Fitting a minibinder to a protoporphyrinogen oxidase

How does a small protein cover oily side chains while accommodating the charges scattered among them? Burying nonpolar surface is generally favorable, whereas taking water away from a charge is costly unless a partner replaces it. This site on menaquinone-dependent protoporphyrinogen IX oxidase from Clostridia poses that problem, mixing methionines, isoleucines and phenylalanines with lysines and acidic residues. Every structure and outcome here is a computed prediction, with no experiment behind it.

Target sequence: MKRVVVYNSKTGFSEKYGKWIAEELACKAVSYKEITQQRLKENDVIIYGAGIMAGKISGWEKVKKMPELNGKKLILYAVGGMPMKAEEAILTVKDNNLTKEEQKEIPFFYLEGGINFEKMGFIPRIMLKTMYKVMKKKKEKTQQDMEMISLFEKSSDNSSKENIKPLIICAKQI

Starting binder, a helical protein of 73 residues: MRKILKDMVEEIADVQENNGSITEEQLVEILESKIEEAEKEYGDIILTFMLDMFIVLLDYDEDPEAVLKEFDD

Co-folded model of the target and the binder:
């Protein structure tokens, strides 16, 4: 089966994962903004991946409606800052982005990325300050709370080639 | 939880439109109001919700129109 990875990335994590996936599958990785109808038609398996904003996988609603994907095998990956062990939050993302029928046909994978503070301006800086204020008032913190707090202390990259292995196995089996 | 995030960015955008900018005091008032609202409904995952707020605001600060469009139905 001929495969292509299509990534929609603003911060680079979705692109990094897309390139790692393509390397392991010996296929092309292309930006969503540069993809053509011909490139989609030439492939049997389309692996789409993007970041998550407000529970939605960027560009996915538009991509899944593309007629060039009719009859193709689809694999979806989403990249976010949440830990991969945040199972309930990850299931919420899946349910927000795939109907029950789509979930039967489209394998979904969540991949942990990071947080890029280098682009932080006034508004998100005030949010960070507000978050620290709220977190300091909380008297009892779980281990999960402490892990979440540490995500805000510095730019992070929690991406890993190990994280793509389930997607690679899935892609080779379909 | 999407509704609270949508209301947050719309209220920030309204202040910026009406006043030409938003002050730290105005922004904190909006953010604390949304955190309080979220805490009543999602108290056990409030830190996860605040992470979502932060990520939305990172994107909003870079491209407000894109974020507002994402929330439109």
């Amino acid at each position: 089966m001929k495969r292509v990875v299509v990534y929609n990335s603003k911060t680079g994590f979705s692109e990094k994962y897309g390139k790692w996936i393509a390397e392991e599958l010996a296929c092309k990785a292309v930006s969503y903004k540069e993809i053509t109808q011909q490139r989609l038609k030439e492939n049997d398996v389309i692996i789409y991946g993007a970041g998550i904003m407000a529970g939605k996988i960027s560009g996915w609603e538009k991509v899944k409606k593309m007629p060039e994907l009719n009859g193709k095998k689809l694999i979806l990956y989403a990249v976010g800052g949440m830990p991969m062990k945040a199972e309930e939050a990850i299931l919420t993302v899946k349910d927000n982005n795939l109907t029950k029928e789509e979930q039967k046909e489209i394998p979904f994978f969540y991949l942990e990325g990071g947080i890029n503070f280098e682009k932080m301006g006034f508004i998100p800086r005030i949010m960070l300050k507000t978050m620290y204020k709220v977190m300091k008032k909380k008297k009892e913190k779980t281990q999960q709370d402490m892990e979440m707090i540490s995500l805000f202390e510095k730019s992070s990259d929690n991406s890993s080639k190990e994280n793509i292995k389930p997607l690679i196995i899935c892609a080779k089996q379909i | 939880m999407r509704k609270i995030l949508k209301d947050m960015v719309e209220e920030i955008a309204d202040v910026q439109e009406n006043n030409g900018s938003i002050t730290e005091e105005q922004l904190v008032e909006i953010l604390e109001s949304k955190i309080e609202e979220a805490e009543k409904e999602y108290g056990d995952i409030i830190l996860t919700f605040m992470l979502d707020m932060f990520i939305v605001l990172l994107d909003y600060d870079e491209d407000p129109e894109a974020v507002l469009k994402e929330f439109d139905d």

Each candidate carries substitutions in the running best binder, initially this starting design, and is compared with it.

Problem: What follows from changing glutamate 24 to tryptophan, leucine 27 to lysine and glutamate 32 to asparagine in helix 2, with phenylalanine 54 to leucine in helix 3?

Solution: The modelled interface deteriorates sharply, and the binder cannot be placed reliably. Originally, binder Glu24 and Glu32 form salt bridges with target Lys129 and Lys133, while Leu27 meets target Phe122, Ile123 and Ile126. Binder Phe54 nestles among target Phe117, Met120, Met127 and their neighbors. Lost charge pairing or poorer packing could be responsible.

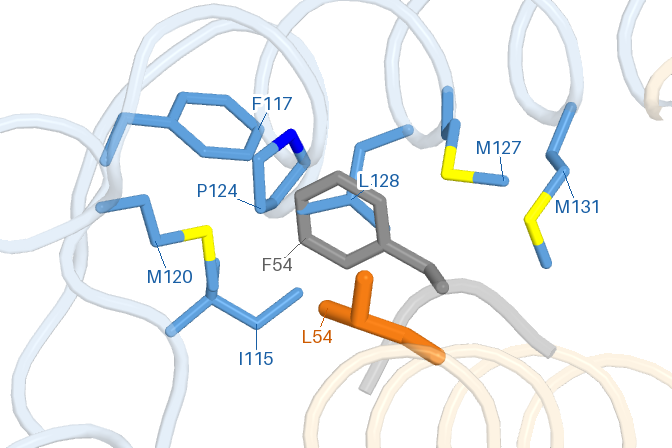
Phenylalanine 54 to leucine, with the old side chain gray, the new one orange and target residues, including Phe117 and Met127, blue. Throughout, dashed lines are the polar contacts of just the one model drawn; the text follows the consensus of the predictions, so the two can differ.

Problem: Does changing serine 33 to glutamate in helix 2 matter?

Solution: The modelled interface holds steady, so serine stays. Neither side chain keeps contact with the target, and new contacts elsewhere bring no clear benefit.

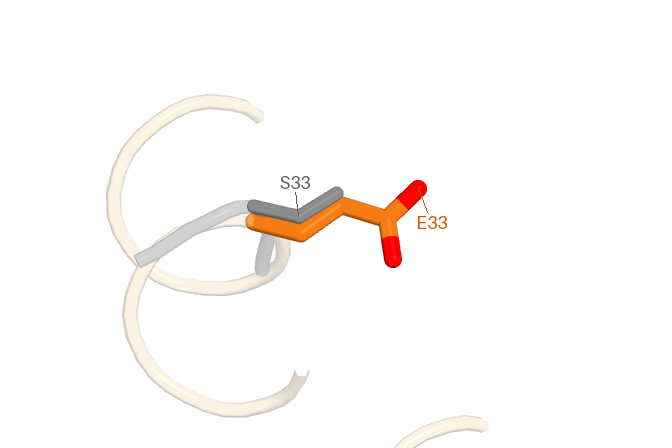
Serine 33 to glutamate, with no target residue near enough to draw.

Problem: What about arginine 2 to leucine in helix 1, with leucine 47 to phenylalanine, phenylalanine 54 to leucine and aspartate 61 to phenylalanine in helix 3?

Solution: A large deterioration leaves no dependable model of the complex. In the running best, binder Leu47 lies against target Met135 and Asp145, and binder Asp61 against target Pro124. The Phe54 ring is removed again, but its effect cannot be separated from the others.

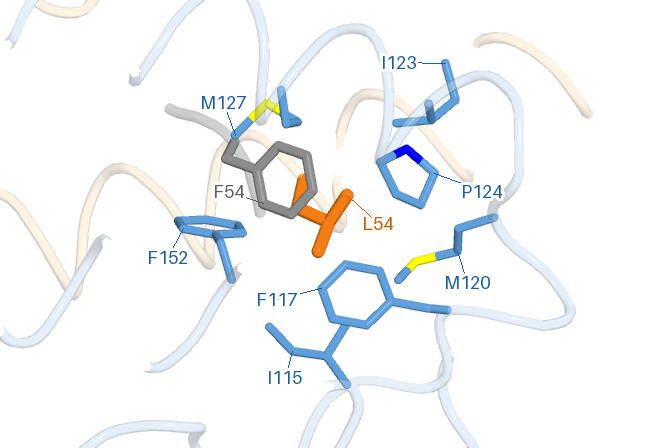
Phenylalanine 54 to leucine beside target Phe117, Met120 and Phe152.

Problem: How does leucine 58 to methionine in helix 3 fare?

Solution: The modelled interface is essentially unchanged, and leucine remains. Both side chains rest on target Met120 and Pro124, suggesting room for either nonpolar shape.

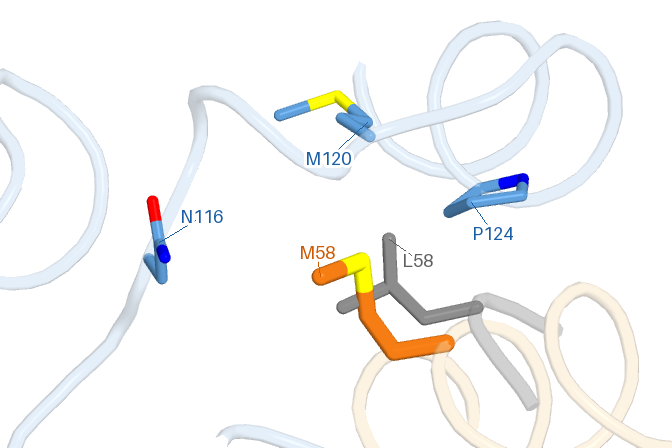
Leucine 58 to methionine near target Met120 and Pro124.

Problem: What happens with leucine 5 to phenylalanine in helix 1, plus glutamate 24 to leucine, phenylalanine 54 to leucine and aspartate 61 to arginine?

Solution: The modelled interface deteriorates greatly, leaving the binder's position uncertain. Binder Leu5 originally touches target Ala54, and a leucine cannot reproduce Glu24's salt bridge to target Lys129. Every candidate lacking binder Phe54 has fared badly, which implicates the ring without isolating it.

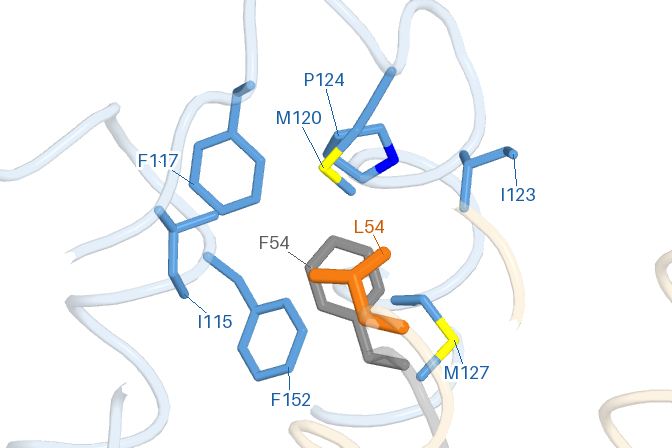
Phenylalanine 54 to leucine among target Met120, Pro124 and Met127.

Problem: What does aspartate 52 to leucine do in helix 3?

Solution: It improves the modelled interface and enters the running best. The aspartate has no stable partner, whereas leucine grazes target Met82. Removing an unpaired charge near nonpolar surface may explain the gain. Elsewhere, binder Ile12 reaches target Ile123, and binder Leu5 leaves target Ala54.

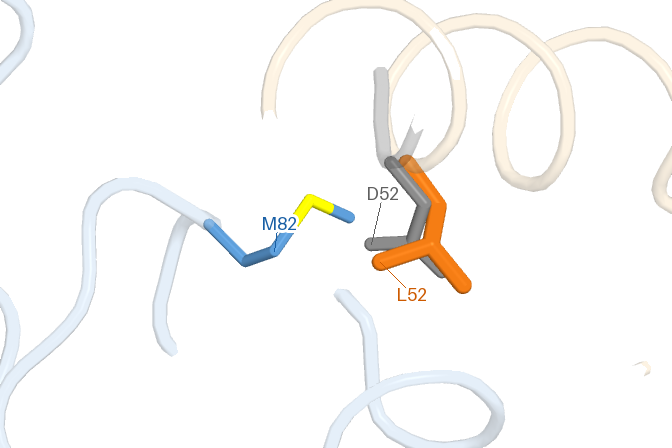
Aspartate 52 to leucine beside target Met82.

Problem: What comes of leucine 47 to alanine alone?

Solution: The modelled interface deteriorates severely, so leucine is retained. Alanine's methyl group may fail to reach target Met135 and Asp145 as leucine does in this design, but there is no trustworthy placement to confirm that.

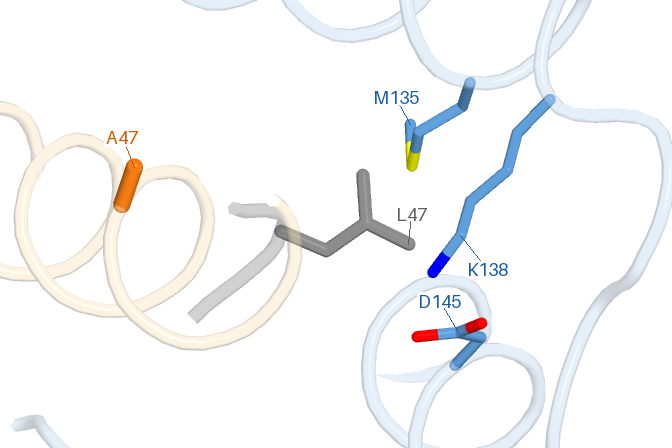
Leucine 47 to alanine, overlaid on the earlier design's pose, near target Met135, Lys138 and Asp145.

Problem: How does the binder respond to arginine 2 to tryptophan?

Solution: The modelled interface improves, and tryptophan is carried forward. Arginine sits near target Lys56, another positive charge. Tryptophan instead lies against target Gly55, Thr92, Val93 and Asn96, probably both relieving repulsion and burying more surface. Binder Asp59 also gains a hydrogen bond to the backbone of target Ala54.

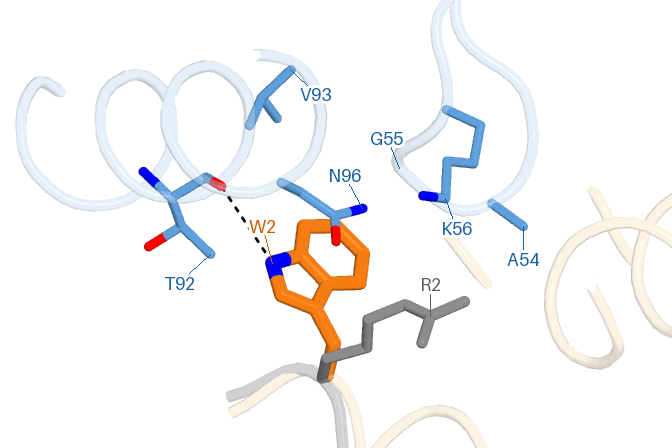
Arginine 2 to tryptophan near target Lys56, Thr92, Val93 and Asn96.

Problem: What is the effect of isoleucine 45 to lysine, in the loop before helix 3?

Solution: An improvement in the modelled interface makes this the running best. Isoleucine presses against target Glu88, which lysine only brushes. A positive side chain plausibly suits this acidic neighbor better, although no salt bridge appears in this model.

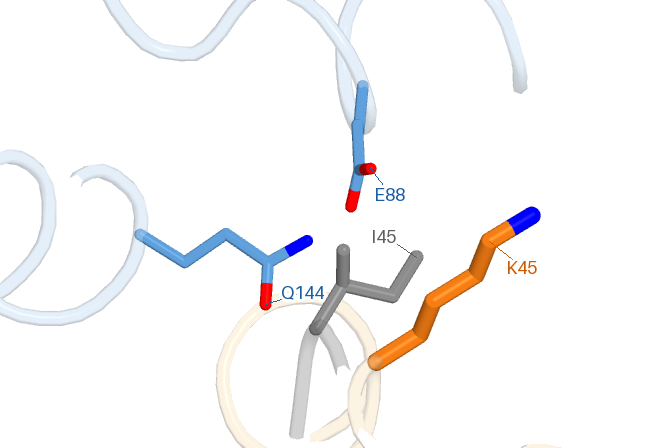
Isoleucine 45 to lysine near target Glu88 and Gln144.

Problem: Does isoleucine 22 to valine, in the loop before helix 2, make a difference?

Solution: The modelled interface stays level, and isoleucine is kept. Valine is a carbon smaller but preserves the contact with target Ile123.

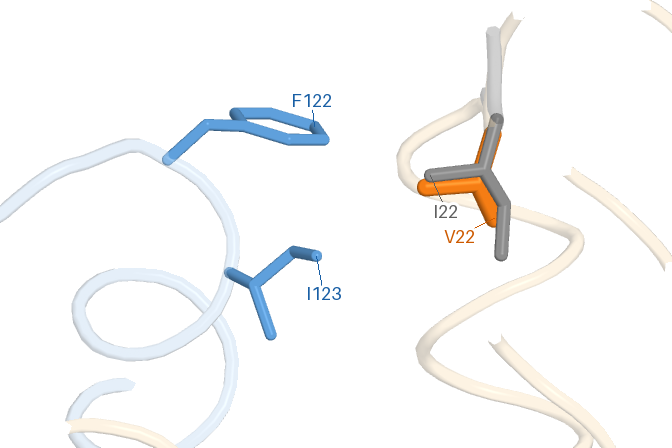
Isoleucine 22 to valine beside target Phe122 and Ile123.

Problem: What results from glutamate 24 to isoleucine, aspartate 44 to asparagine in a loop, and methionine 50 to phenylalanine and leucine 51 to lysine in helix 3?

Solution: The modelled interface deteriorates markedly, and no reliable arrangement emerges. In the running best, binder Met50 fits against target Met127, Met131 and Val134, and binder Leu51 against target Met148. A rigid ring or a charge could disturb this oily patch, and losing the bridge to target Lys129 may contribute.

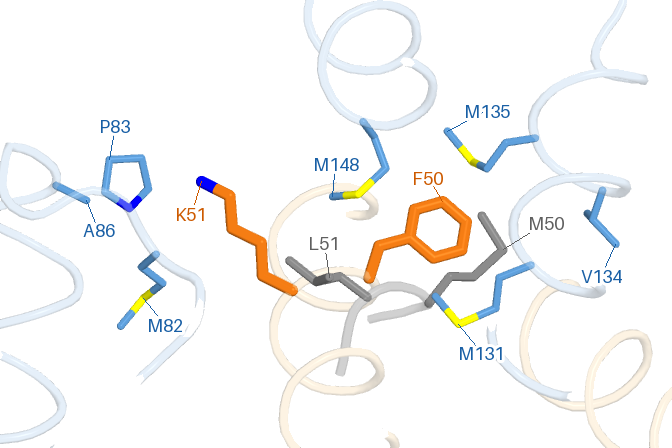
Methionine 50 to phenylalanine and leucine 51 to lysine near target Met131, Val134 and Met148.

Problem: What does glutamate 41 to glutamine in helix 2 bring?

Solution: No appreciable change in the modelled interface, so glutamate stays. Charged or neutral, this position makes no lasting contact with the target.

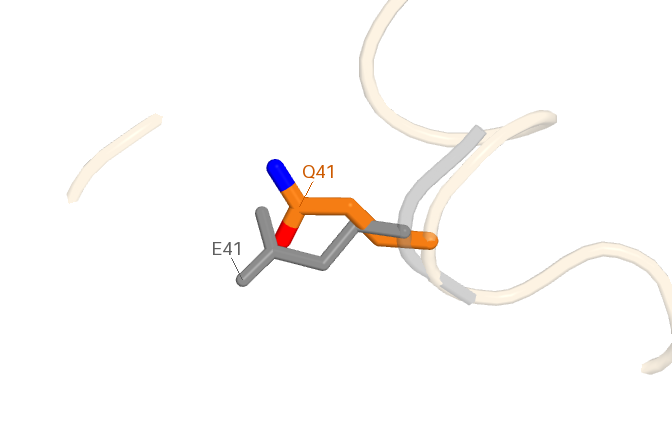
Glutamate 41 to glutamine, with no target residue within drawing range.

Problem: How does methionine 50 to leucine compare?

Solution: The modelled interface is much the same, and methionine remains. Leucine also reaches target Met127, Met131 and Val134, so the sulfur seems dispensable.

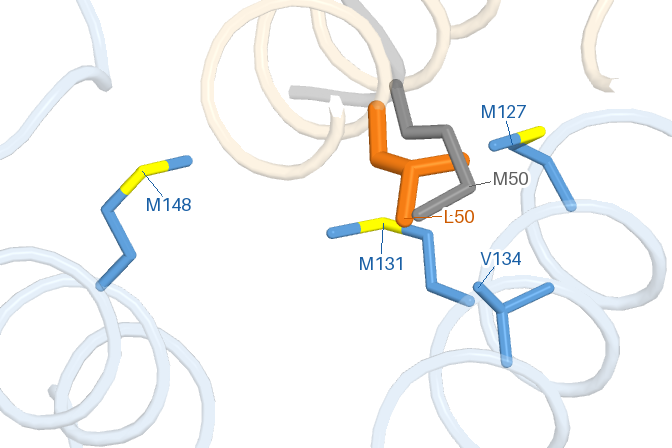
Methionine 50 to leucine among target Met127, Met131 and Val134.

Problem: What if valine 28 to alanine and leucine 31 to methionine in helix 2 accompany lysine 45 to leucine and, in helix 3, tyrosine 60 to arginine?

Solution: The modelled interface deteriorates substantially. Binder residue 31 shifts from target Ile126 toward Thr130 and Met131, and residue 60 leaves target Ile123 for Met53. Binder Thr48 loses its hydrogen bond to target Glu88, and binder Phe54 parts from target Phe117. The disturbance is widespread, and no single substitution can be blamed.

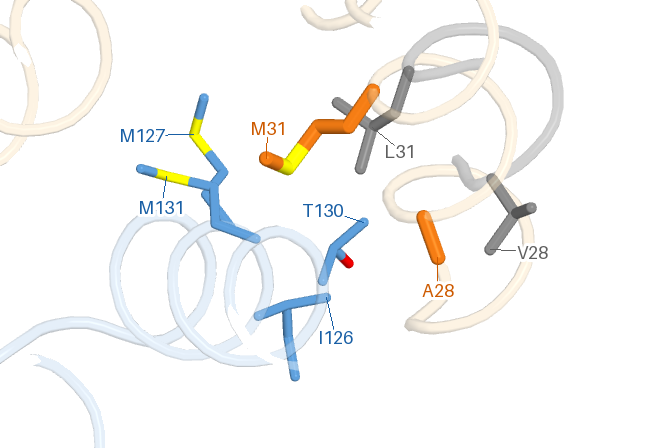
Leucine 31 to methionine and valine 28 to alanine near target Ile126, Met127 and Thr130.

Problem: What follows from methionine 1 to asparagine at the binder's tip?

Solution: The modelled interface deteriorates steeply, and methionine is kept. Its light touch on target Thr92 disappears, binder Trp2 loses target Val93, and the hydrogen bond from binder Thr48 to target Glu88 breaks, although binder Lys45 gains a salt bridge there. These modest shifts do not fully explain so large an effect.

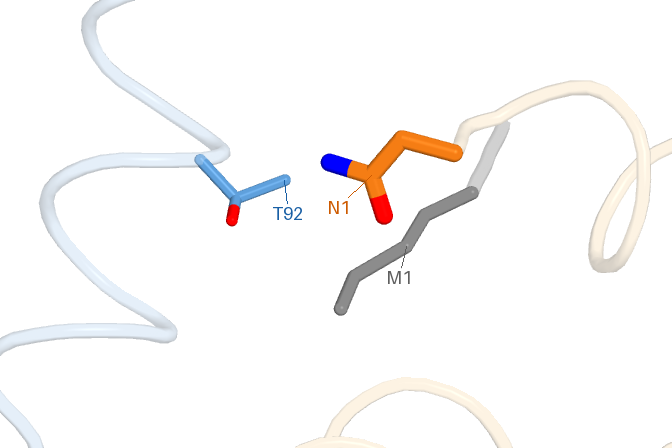
Methionine 1 to asparagine beside target Thr92.

Problem: What happens with asparagine 18 to glutamate in helix 1, glycine 43 to proline in a loop, and isoleucine 46 to valine and leucine 47 to alanine in helix 3?

Solution: The modelled interface improves, and all four substitutions are kept. Of these positions, only 47 steadily touches the target, trading Met135 and Lys138 for Gln144 while retaining Asp145 and Met148. Binder Leu51 moves from target Met148 to Pro83 and Leu151, and binder Lys45 forms a salt bridge with target Glu88. Alanine alone fared badly in an earlier background, so its effect apparently depends on context. Proline may stiffen the loop and reseat the helix, but no candidate tests that separately.

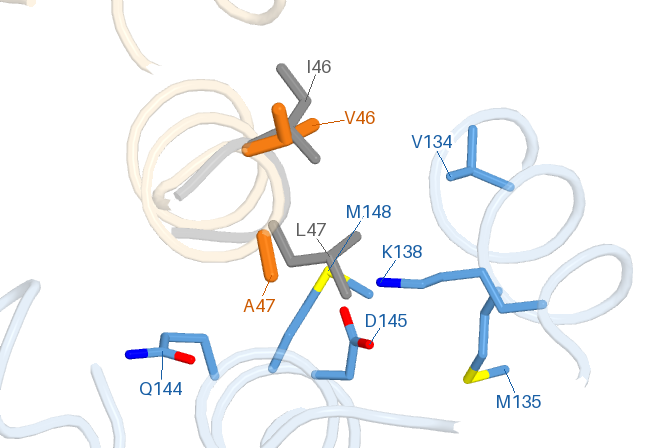
Leucine 47 to alanine and isoleucine 46 to valine near target Met135, Gln144, Asp145 and Met148.

This last candidate is the best overall, with a confidently modelled interface that is greatly improved over the start.

Final sequence: MWKILKDMVEEIADVQEENGSITEEQLVEILESKIEEAEKEYPDKVATFMLLMFIVLLDYDEDPEAVLKEFDD

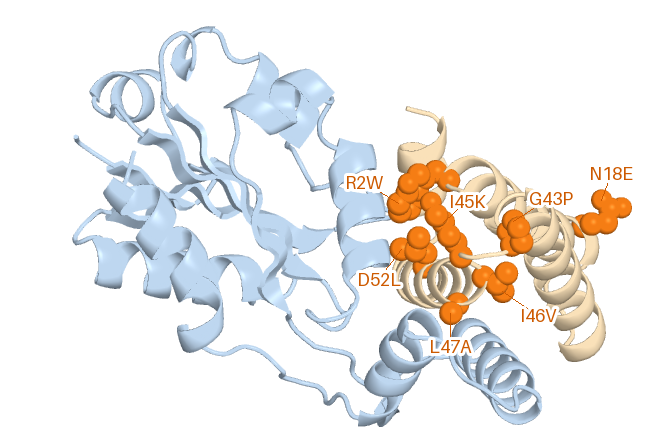
The final complex, with the target pale blue, the binder pale orange and side chains that differ from the start as orange spheres.

The predictions favor a nonpolar face on binder helix 3, with Met50, Phe54, Leu57 and Leu58 covering the target from Met120 to Val134. Position 54 appears to want its aromatic ring, while 50 and 58 accept leucine or methionine. Binder Leu27, Leu31 and Tyr60 extend this cover around target Ile123 and Ile126. Nearer target Thr92, the models prefer tryptophan at binder position 2, methionine at 1 and leucine at 52.

Around that core, the favored design gives target charges polar partners: binder Glu24 for Lys129, binder Asp63 for Lys10, and binder Lys45 and Thr48 for Glu88. The predictions suggest avoiding positive charge beside target Lys56, unpaired charges on the oily face, and shrinking binder position 47 without regard to its surroundings.